Interviewer: The target is a CBS domain containing protein from Methanofollis: MEPTEIPVTAVMSGAPSTIPPDTPLPEIFELFSQTGCIDLVVSGPENRFLGFITALDLLTAVGHVIGVRSRKRTTCIDCLLRGDAAVAADIMTRGHITIPDTATVREAMEAMERYRYPVLVVVDGAGAVVGRIEVCMIIAHLRITGHL

The starting minibinder is: SKDEKIFEELLKAFREVLGREPDEDVKEFFEDLAELDIEEESDMYREISDLDKDYPSIFDDVENEEYNKLGDELVKVYFELR

Modelled complex:
Amino acid sequence: MEPTEIPVTAVMSGAPSTIPPDTPLPEIFELFSQTGCIDLVVSGPENRFLGFITALDLLTAVGHVIGVRSRKRTTCIDCLLRGDAAVAADIMTRGHITIPDTATVREAMEAMERYRYPVLVVVDGAGAVVGRIEVCMIIAHLRITGHL
Amino acid sequence: SKDEKIFEELLKAFREVLGREPDEDVKEFFEDLAELDIEEESDMYREISDLDKDYPSIFDDVENEEYNKLGDELVKVYFELR
Repeated sequence: MEPTEIPVTAVMSGAPSTIPPDTPLPEIFELFSQTGCIDLVVSGPENRFLGFITALDLLTAVGHVIGVRSRKRTTCIDCLLRGDAAVAADIMTRGHITIPDTATVREAMEAMERYRYPVLVVVDGAGAVVGRIEVCMIIAHLRITGHL
Repeated sequence: SKDEKIFEELLKAFREVLGREPDEDVKEFFEDLAELDIEEESDMYREISDLDKDYPSIFDDVENEEYNKLGDELVKVYFELR
């Protein structure tokens, strides 16, 4: 039995809580502070995956006005202070962080390596969020099952 | 060897994957993308995502699966021509 042909659904956590794409940035700050910077999944109608917000995305969105970001990237504290209606959709990462629930652990590891990101959102055939898989969950599973 | 060649091939990838003609905002997106000096594929994926945030209307109607397919093709094209 190939150890990496195990389905992602055997390793993943259950469906994470999601937020709507129009969630205002202040609520996003609050959610991150409550969860200890656990990444947020953005979904739309029928729980369809729309995007993903990391702690780094949030840091960029805070928008330090220290001369490092262009205005094109709406990444400044001045933007927040002006009361711009920045929402989840404005700051979320839209792609290359999902994997189908039909995928294997091998395919998940390949995607994580290709994107150099240790987390993927698992989606079903309709694009709905059904789980979350992290590289450390894969490692733990392989150790527990005797493959590492 | 020129940003212009990369730009044209990125536009070609857009047409092929999405089956539509680029408008002015899409062309500006790919002009900006073609000008980047990126060494690693993973960094290119991040730059596409970051640049997308500067052009919030371009991909509003693109489903996640198509977005991922486009991104994979853009990265492939960019590094084949760099």

Designer: The structures and binding outcomes here are all computed, not measured.

Interviewer: Should a candidate with the binder substitutions E28A and D60E bind worse than the starting design?

Designer: No, it should bind about the same, so the start remains our working design. Binder Glu28 only grazes target Lys72, and alanine makes no lasting contact. Either acid at binder position 60 just brushes target Arg94, so little changes.

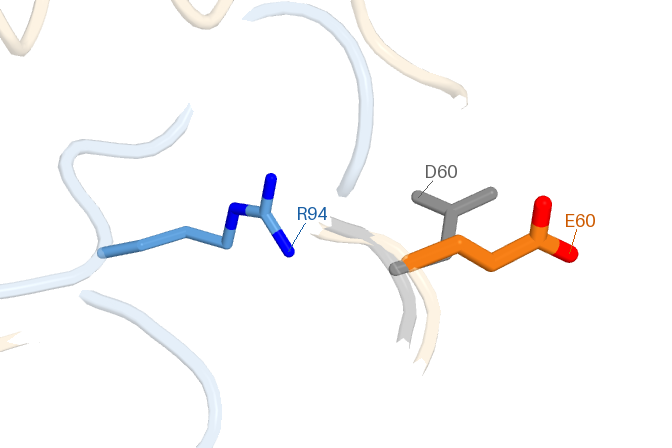
D60E is shown with the old side chain in gray, the new one in orange and target Arg94 in blue. Only one of the repeated predictions is pictured each time, with dashes for its possible hydrogen bonds; some don't hold up in repeat predictions, and the text doesn't count them.

Interviewer: After D50E and K53Y, how well does it bind?

Designer: Less well, the prediction suggests. Binder Lys53 forms a salt bridge with target Asp57, rests against target Ile91 and hydrogen-bonds to its backbone, while binder Asp50 has no steady partner. Losing the positive charge may hurt, but this candidate cannot be placed reliably.

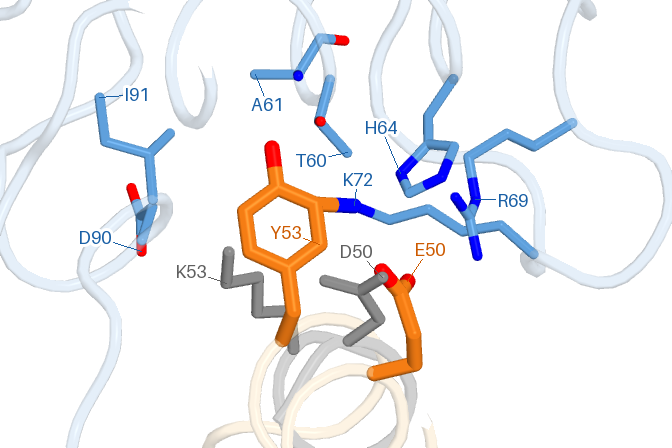
K53Y and D50E are shown with target residues including Lys72, Asp90 and Ile91.

Interviewer: How would L51N and K53R change the interaction?

Designer: They are predicted to weaken it. Arginine keeps the lysine's contacts, and neither residue at binder position 51 engages the target. However, the binder shifts: its Asn64 loses a hydrogen bond to target Thr98, and its Tyr67 leaves target His96. Either substitution could be responsible.

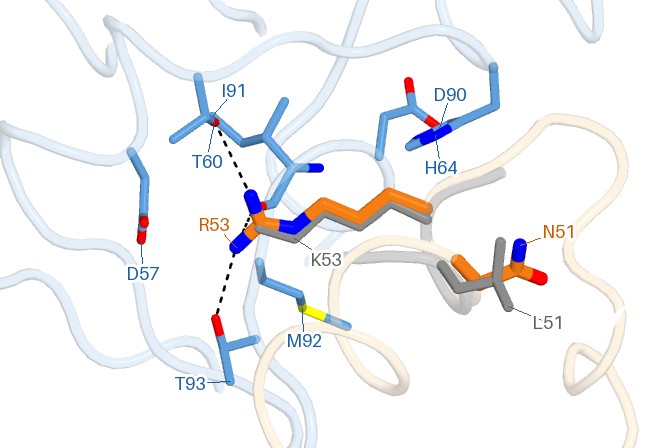
K53R and L51N are shown with target residues including Asp57 and Ile91.

Interviewer: Is binding preserved, improved or reduced following E28V and K53E?

Designer: Greatly reduced, as modelled. No dependable arrangement emerges, so the new contacts are unknown. Binder Glu28 has little contact to lose, which makes charge reversal beside target Asp57 the likelier cause.

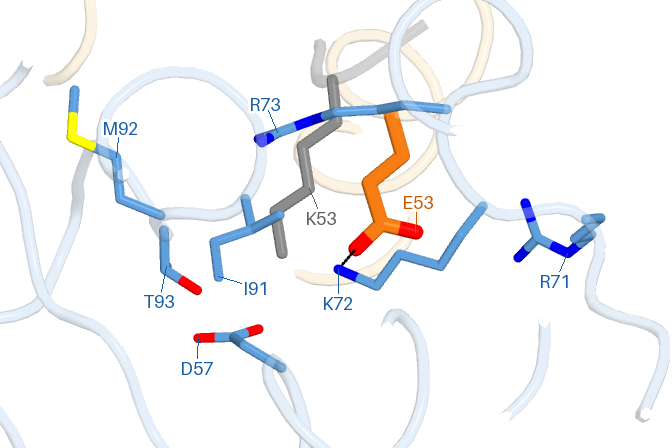
K53E is shown with target residues including Asp57, Arg73 and Ile91.

Interviewer: If L51F and K53E went in, would the complex be more or less stable?

Designer: Less stable, by prediction. Binder Glu53 finds a salt bridge with target Arg73 but sits near the negative Asp57, probably trading attraction there for repulsion. Binder position 51 stays out of contact, while binder Phe59 and Asn64 lose hydrogen bonds to target Arg94 and Thr98, respectively.

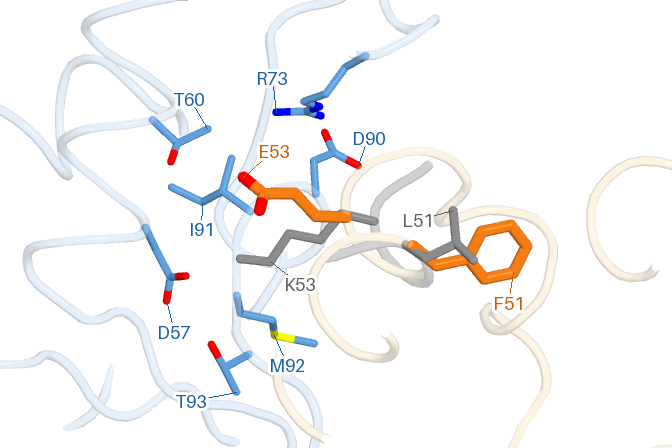
K53E and L51F are shown with target residues including Asp57 and Arg73.

Interviewer: Would K53R and F59I leave it binding any differently?

Designer: Yes, it is expected to bind more weakly. Binder Phe59, in a loop, lies against target Arg94 and hydrogen-bonds to it through the backbone. A flat ring may suit that arginine better than isoleucine does, but binder Lys53 changes too, and the new geometry is uncertain.

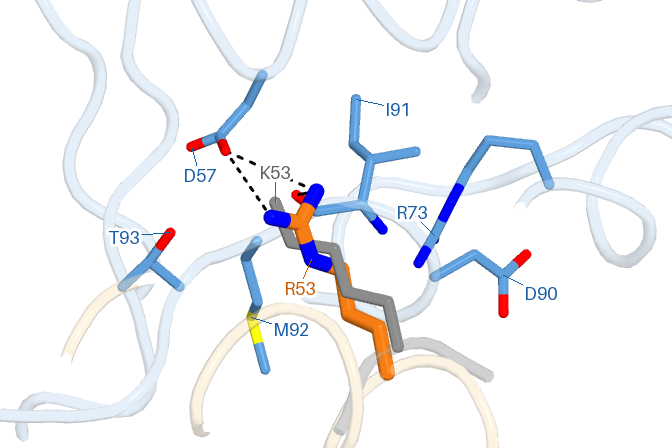
K53R is shown with target residues including Asp57, Asp90 and Ile91.

Interviewer: Should the D32E and D50E candidate bind worse than the working design?

Designer: No, it is predicted to bind better, and becomes the working design. Neither original aspartate has a steady target contact, nor does the new Glu32 in binder helix 2. Binder Glu50, in helix 3, approaches the like-charged target Asp57. These contacts do not explain the gain.

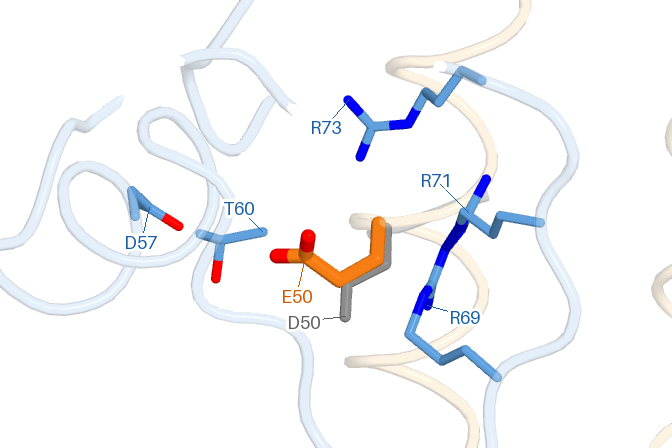
D50E is shown with target residues including Asp57, Arg69, Arg71 and Arg73.

Interviewer: How well does it bind after E47W and D60Q?

Designer: Probably less well, going by the model. In this working design, binder Asp60 forms a salt bridge with target Arg94, which neutral glutamine loses. Tryptophan gives up binder Glu47's faint touch on target Arg69. Binder Asp54 and Asn64 also lose contacts, so the damage may be distributed.

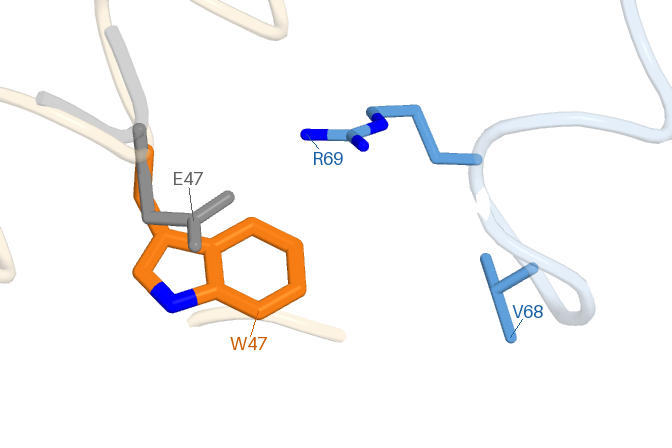
E47W is shown with target Val68 and Arg69.

Interviewer: What would L51F alone do to the interaction?

Designer: Weaken it, according to the prediction. Binder Leu51 now lies against target Arg71, whereas phenylalanine finds no steady partner. The hydrogen bond from binder Asn64 to target Thr98 also disappears. Perhaps the larger ring unsettles this particular fit.

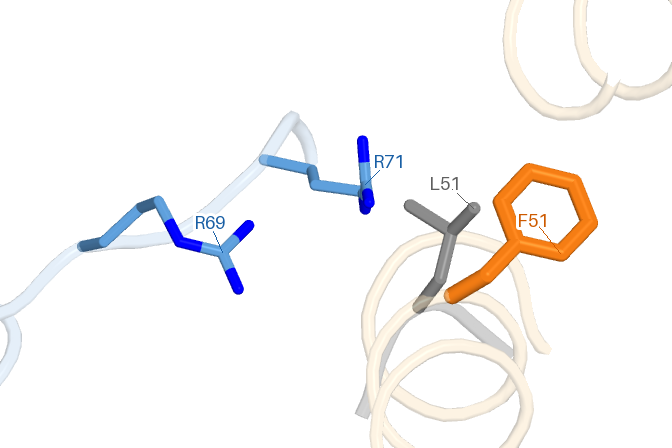
L51F is shown with target Arg69 and Arg71.

Interviewer: Do D52Q and N64F preserve, improve or reduce binding?

Designer: They improve predicted binding, and both join the working design. In helix 4, binder Phe64 trades asparagine's hydrogen bonds to target Arg94 and Thr98 for broader packing across target Phe49, Thr98, Val123 and Gly127, a partly hydrophobic patch that plausibly suits a ring. Binder Gln52 hydrogen-bonds to target Arg94, which the aspartate only skims, and binder Glu65 gains a salt bridge with target Arg48. Neither substitution can be credited alone.

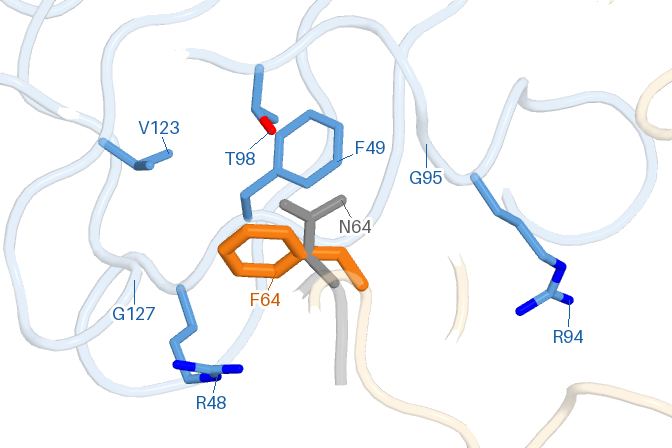
N64F is shown with target residues including Phe49, Thr98, Val123 and Gly127.

Interviewer: With R46E and D60F, would the complex be more or less stable?

Designer: About equally stable in the model, so neither is kept. Binder position 46 has no lasting contact either way. Salt bridges from binder Asp60 to target Arg94 and binder Glu28 to target Lys72 disappear, while binder Asp72 gains a hydrogen bond to target His96. Those bridges may be dispensable, or their loss offset.

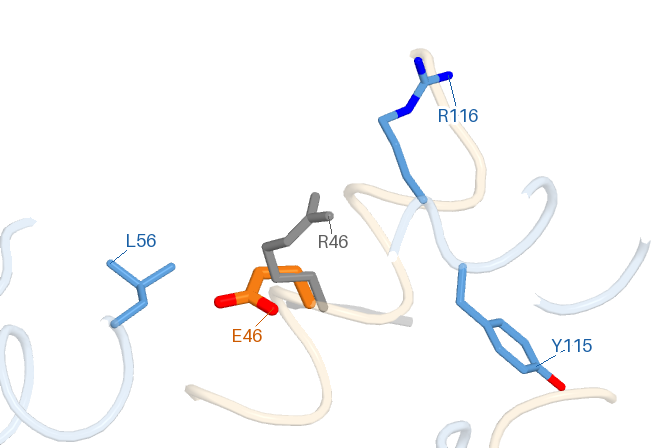
R46E is shown with target Leu56, Tyr115 and Arg116.

Interviewer: Would E50S and K53R make it bind any differently?

Designer: Yes, far more weakly by prediction, with no trustworthy placement. Serine removes the like-charge pairing of binder Glu50 with target Asp57, yet no benefit shows. Arginine's bulkier tip may fit the site at target Asp57 and Ile91 less well than lysine's, but the substitutions cannot be separated.

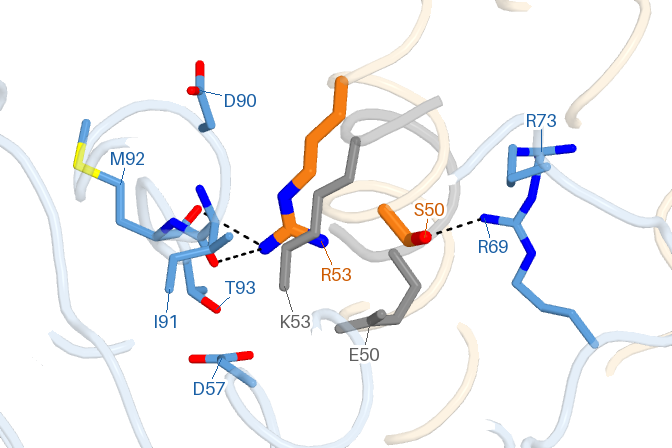
K53R and E50S are shown with target residues including Asp57, Arg73 and Ile91.

Interviewer: Should we expect worse binding from F64I and G71T?

Designer: Yes, predicted binding is far worse, and the new contacts cannot be established. Isoleucine may fail to cover the patch around target Phe49 as the ring does. Alternatively, threonine may crowd target His96, which the tiny binder Gly71 just reaches.

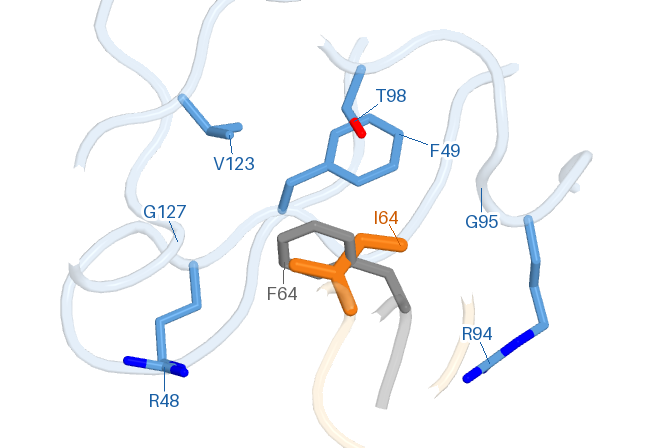
F64I is shown with target residues including Phe49, Thr98 and Val123.

Interviewer: After S49N, how well does it bind?

Designer: Probably better, the model says, so this enters the working design. Binder Ser49, in helix 3, only brushes target Thr93 and Arg94 at this stage. The longer asparagine settles against Thr93 and hydrogen-bonds to the target backbone at Arg94 and Gly95, likely explaining the gain. Binder Gln52 also adds packing against target Arg94 and a hydrogen bond to target Met92's backbone.

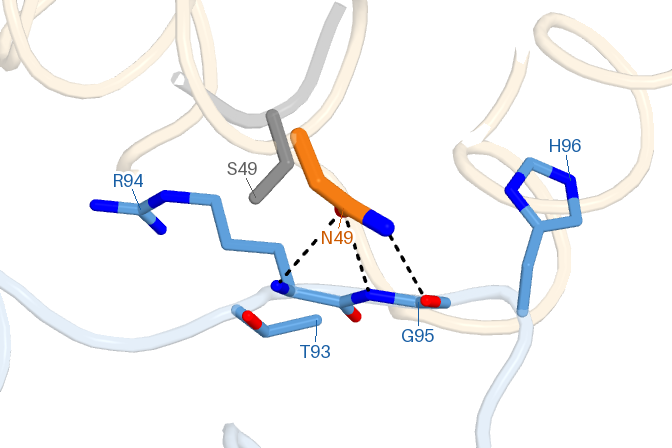
S49N is shown with target Thr93, Arg94, Gly95 and His96.

Interviewer: How would L10F and L51F change the interaction?

Designer: They are expected to leave it about the same, so neither is carried forward. Neither binder position holds a target contact before or after. Binder Ser42 regains packing against target Tyr115, while binder Asn49 loses its bond to target Arg94. Binder Leu51 no longer has packing to lose, which may explain why phenylalanine is tolerated here.

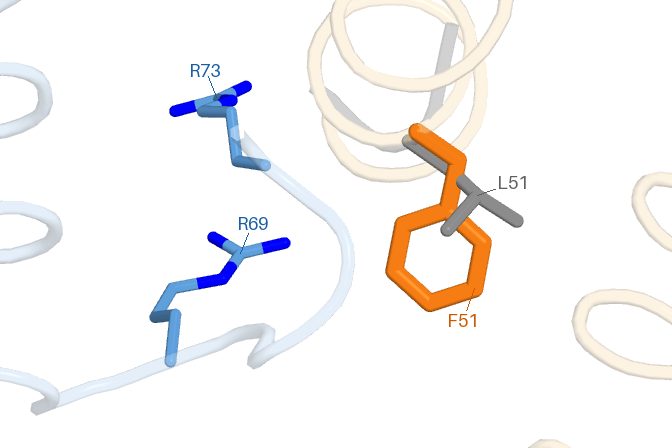
L51F is shown with target Arg69 and Arg73.

Interviewer: Following N68S, is binding preserved, improved or reduced?

Designer: Sharply reduced, as computed. In binder helix 4, serine keeps Asn68's hydrogen bonds with target His96 but loses the packing against it and the bond to target Thr98, presumably because it is too short. Binder Asn49 also loses its bonds to the target backbone, and binder Phe59 its packing against target Arg94, suggesting that Asn68 steadies the surrounding interface.

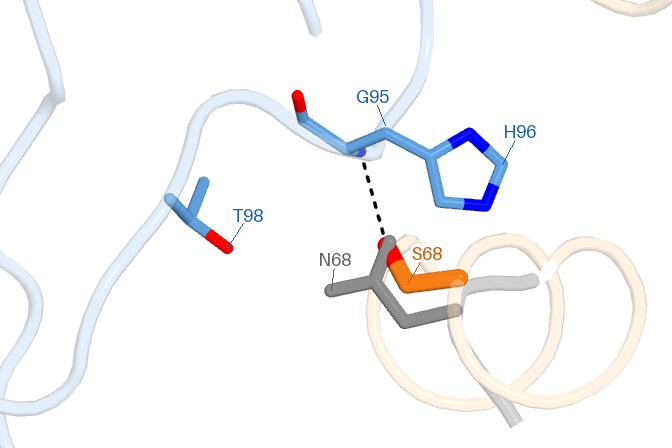
N68S is shown with target Gly95, His96 and Thr98.

Interviewer: Which design comes out best overall?

Designer: The one carrying D32E, S49N, D50E, D52Q and N64F. It is predicted to bind far better than the start, with a confidently modelled interface: SKDEKIFEELLKAFREVLGREPDEDVKEFFEELAELDIEEESDMYREINELQKDYPSIFDDVEFEEYNKLGDELVKVYFELR

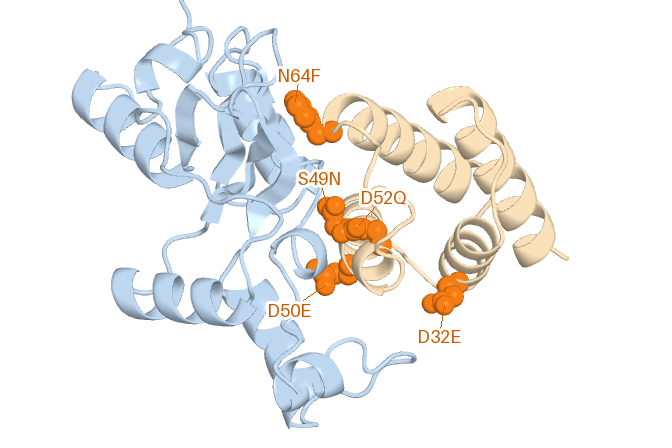
The whole final complex is shown with the target in pale blue, the binder in pale orange and the side chains that differ from the start as orange spheres.

Interviewer: What does this target want from a binder?

Designer: The predictions favor a close fit along the target loop from Met92 to His96. Amide side chains at binder positions 49, 52 and 68 hydrogen-bond to its backbone, with the clearest evidence for Asn49 and Asn68. The binder's aromatic Tyr45, Phe59 and Tyr67 lie against the same loop, and its Phe64 covers the patch around target Phe49 and Val123.

They also favor lysine at binder position 53, facing target Asp57. Every candidate replacing it fares worse, even with arginine, although each carries a second substitution. Binder acids pair with target Arg48, Arg71, Lys72, Arg94 and Arg116, though not every bridge appears necessary. The predictions argue against replacing binder Lys53, shortening Asn68 to serine, or combining isoleucine at 64 with threonine at 71.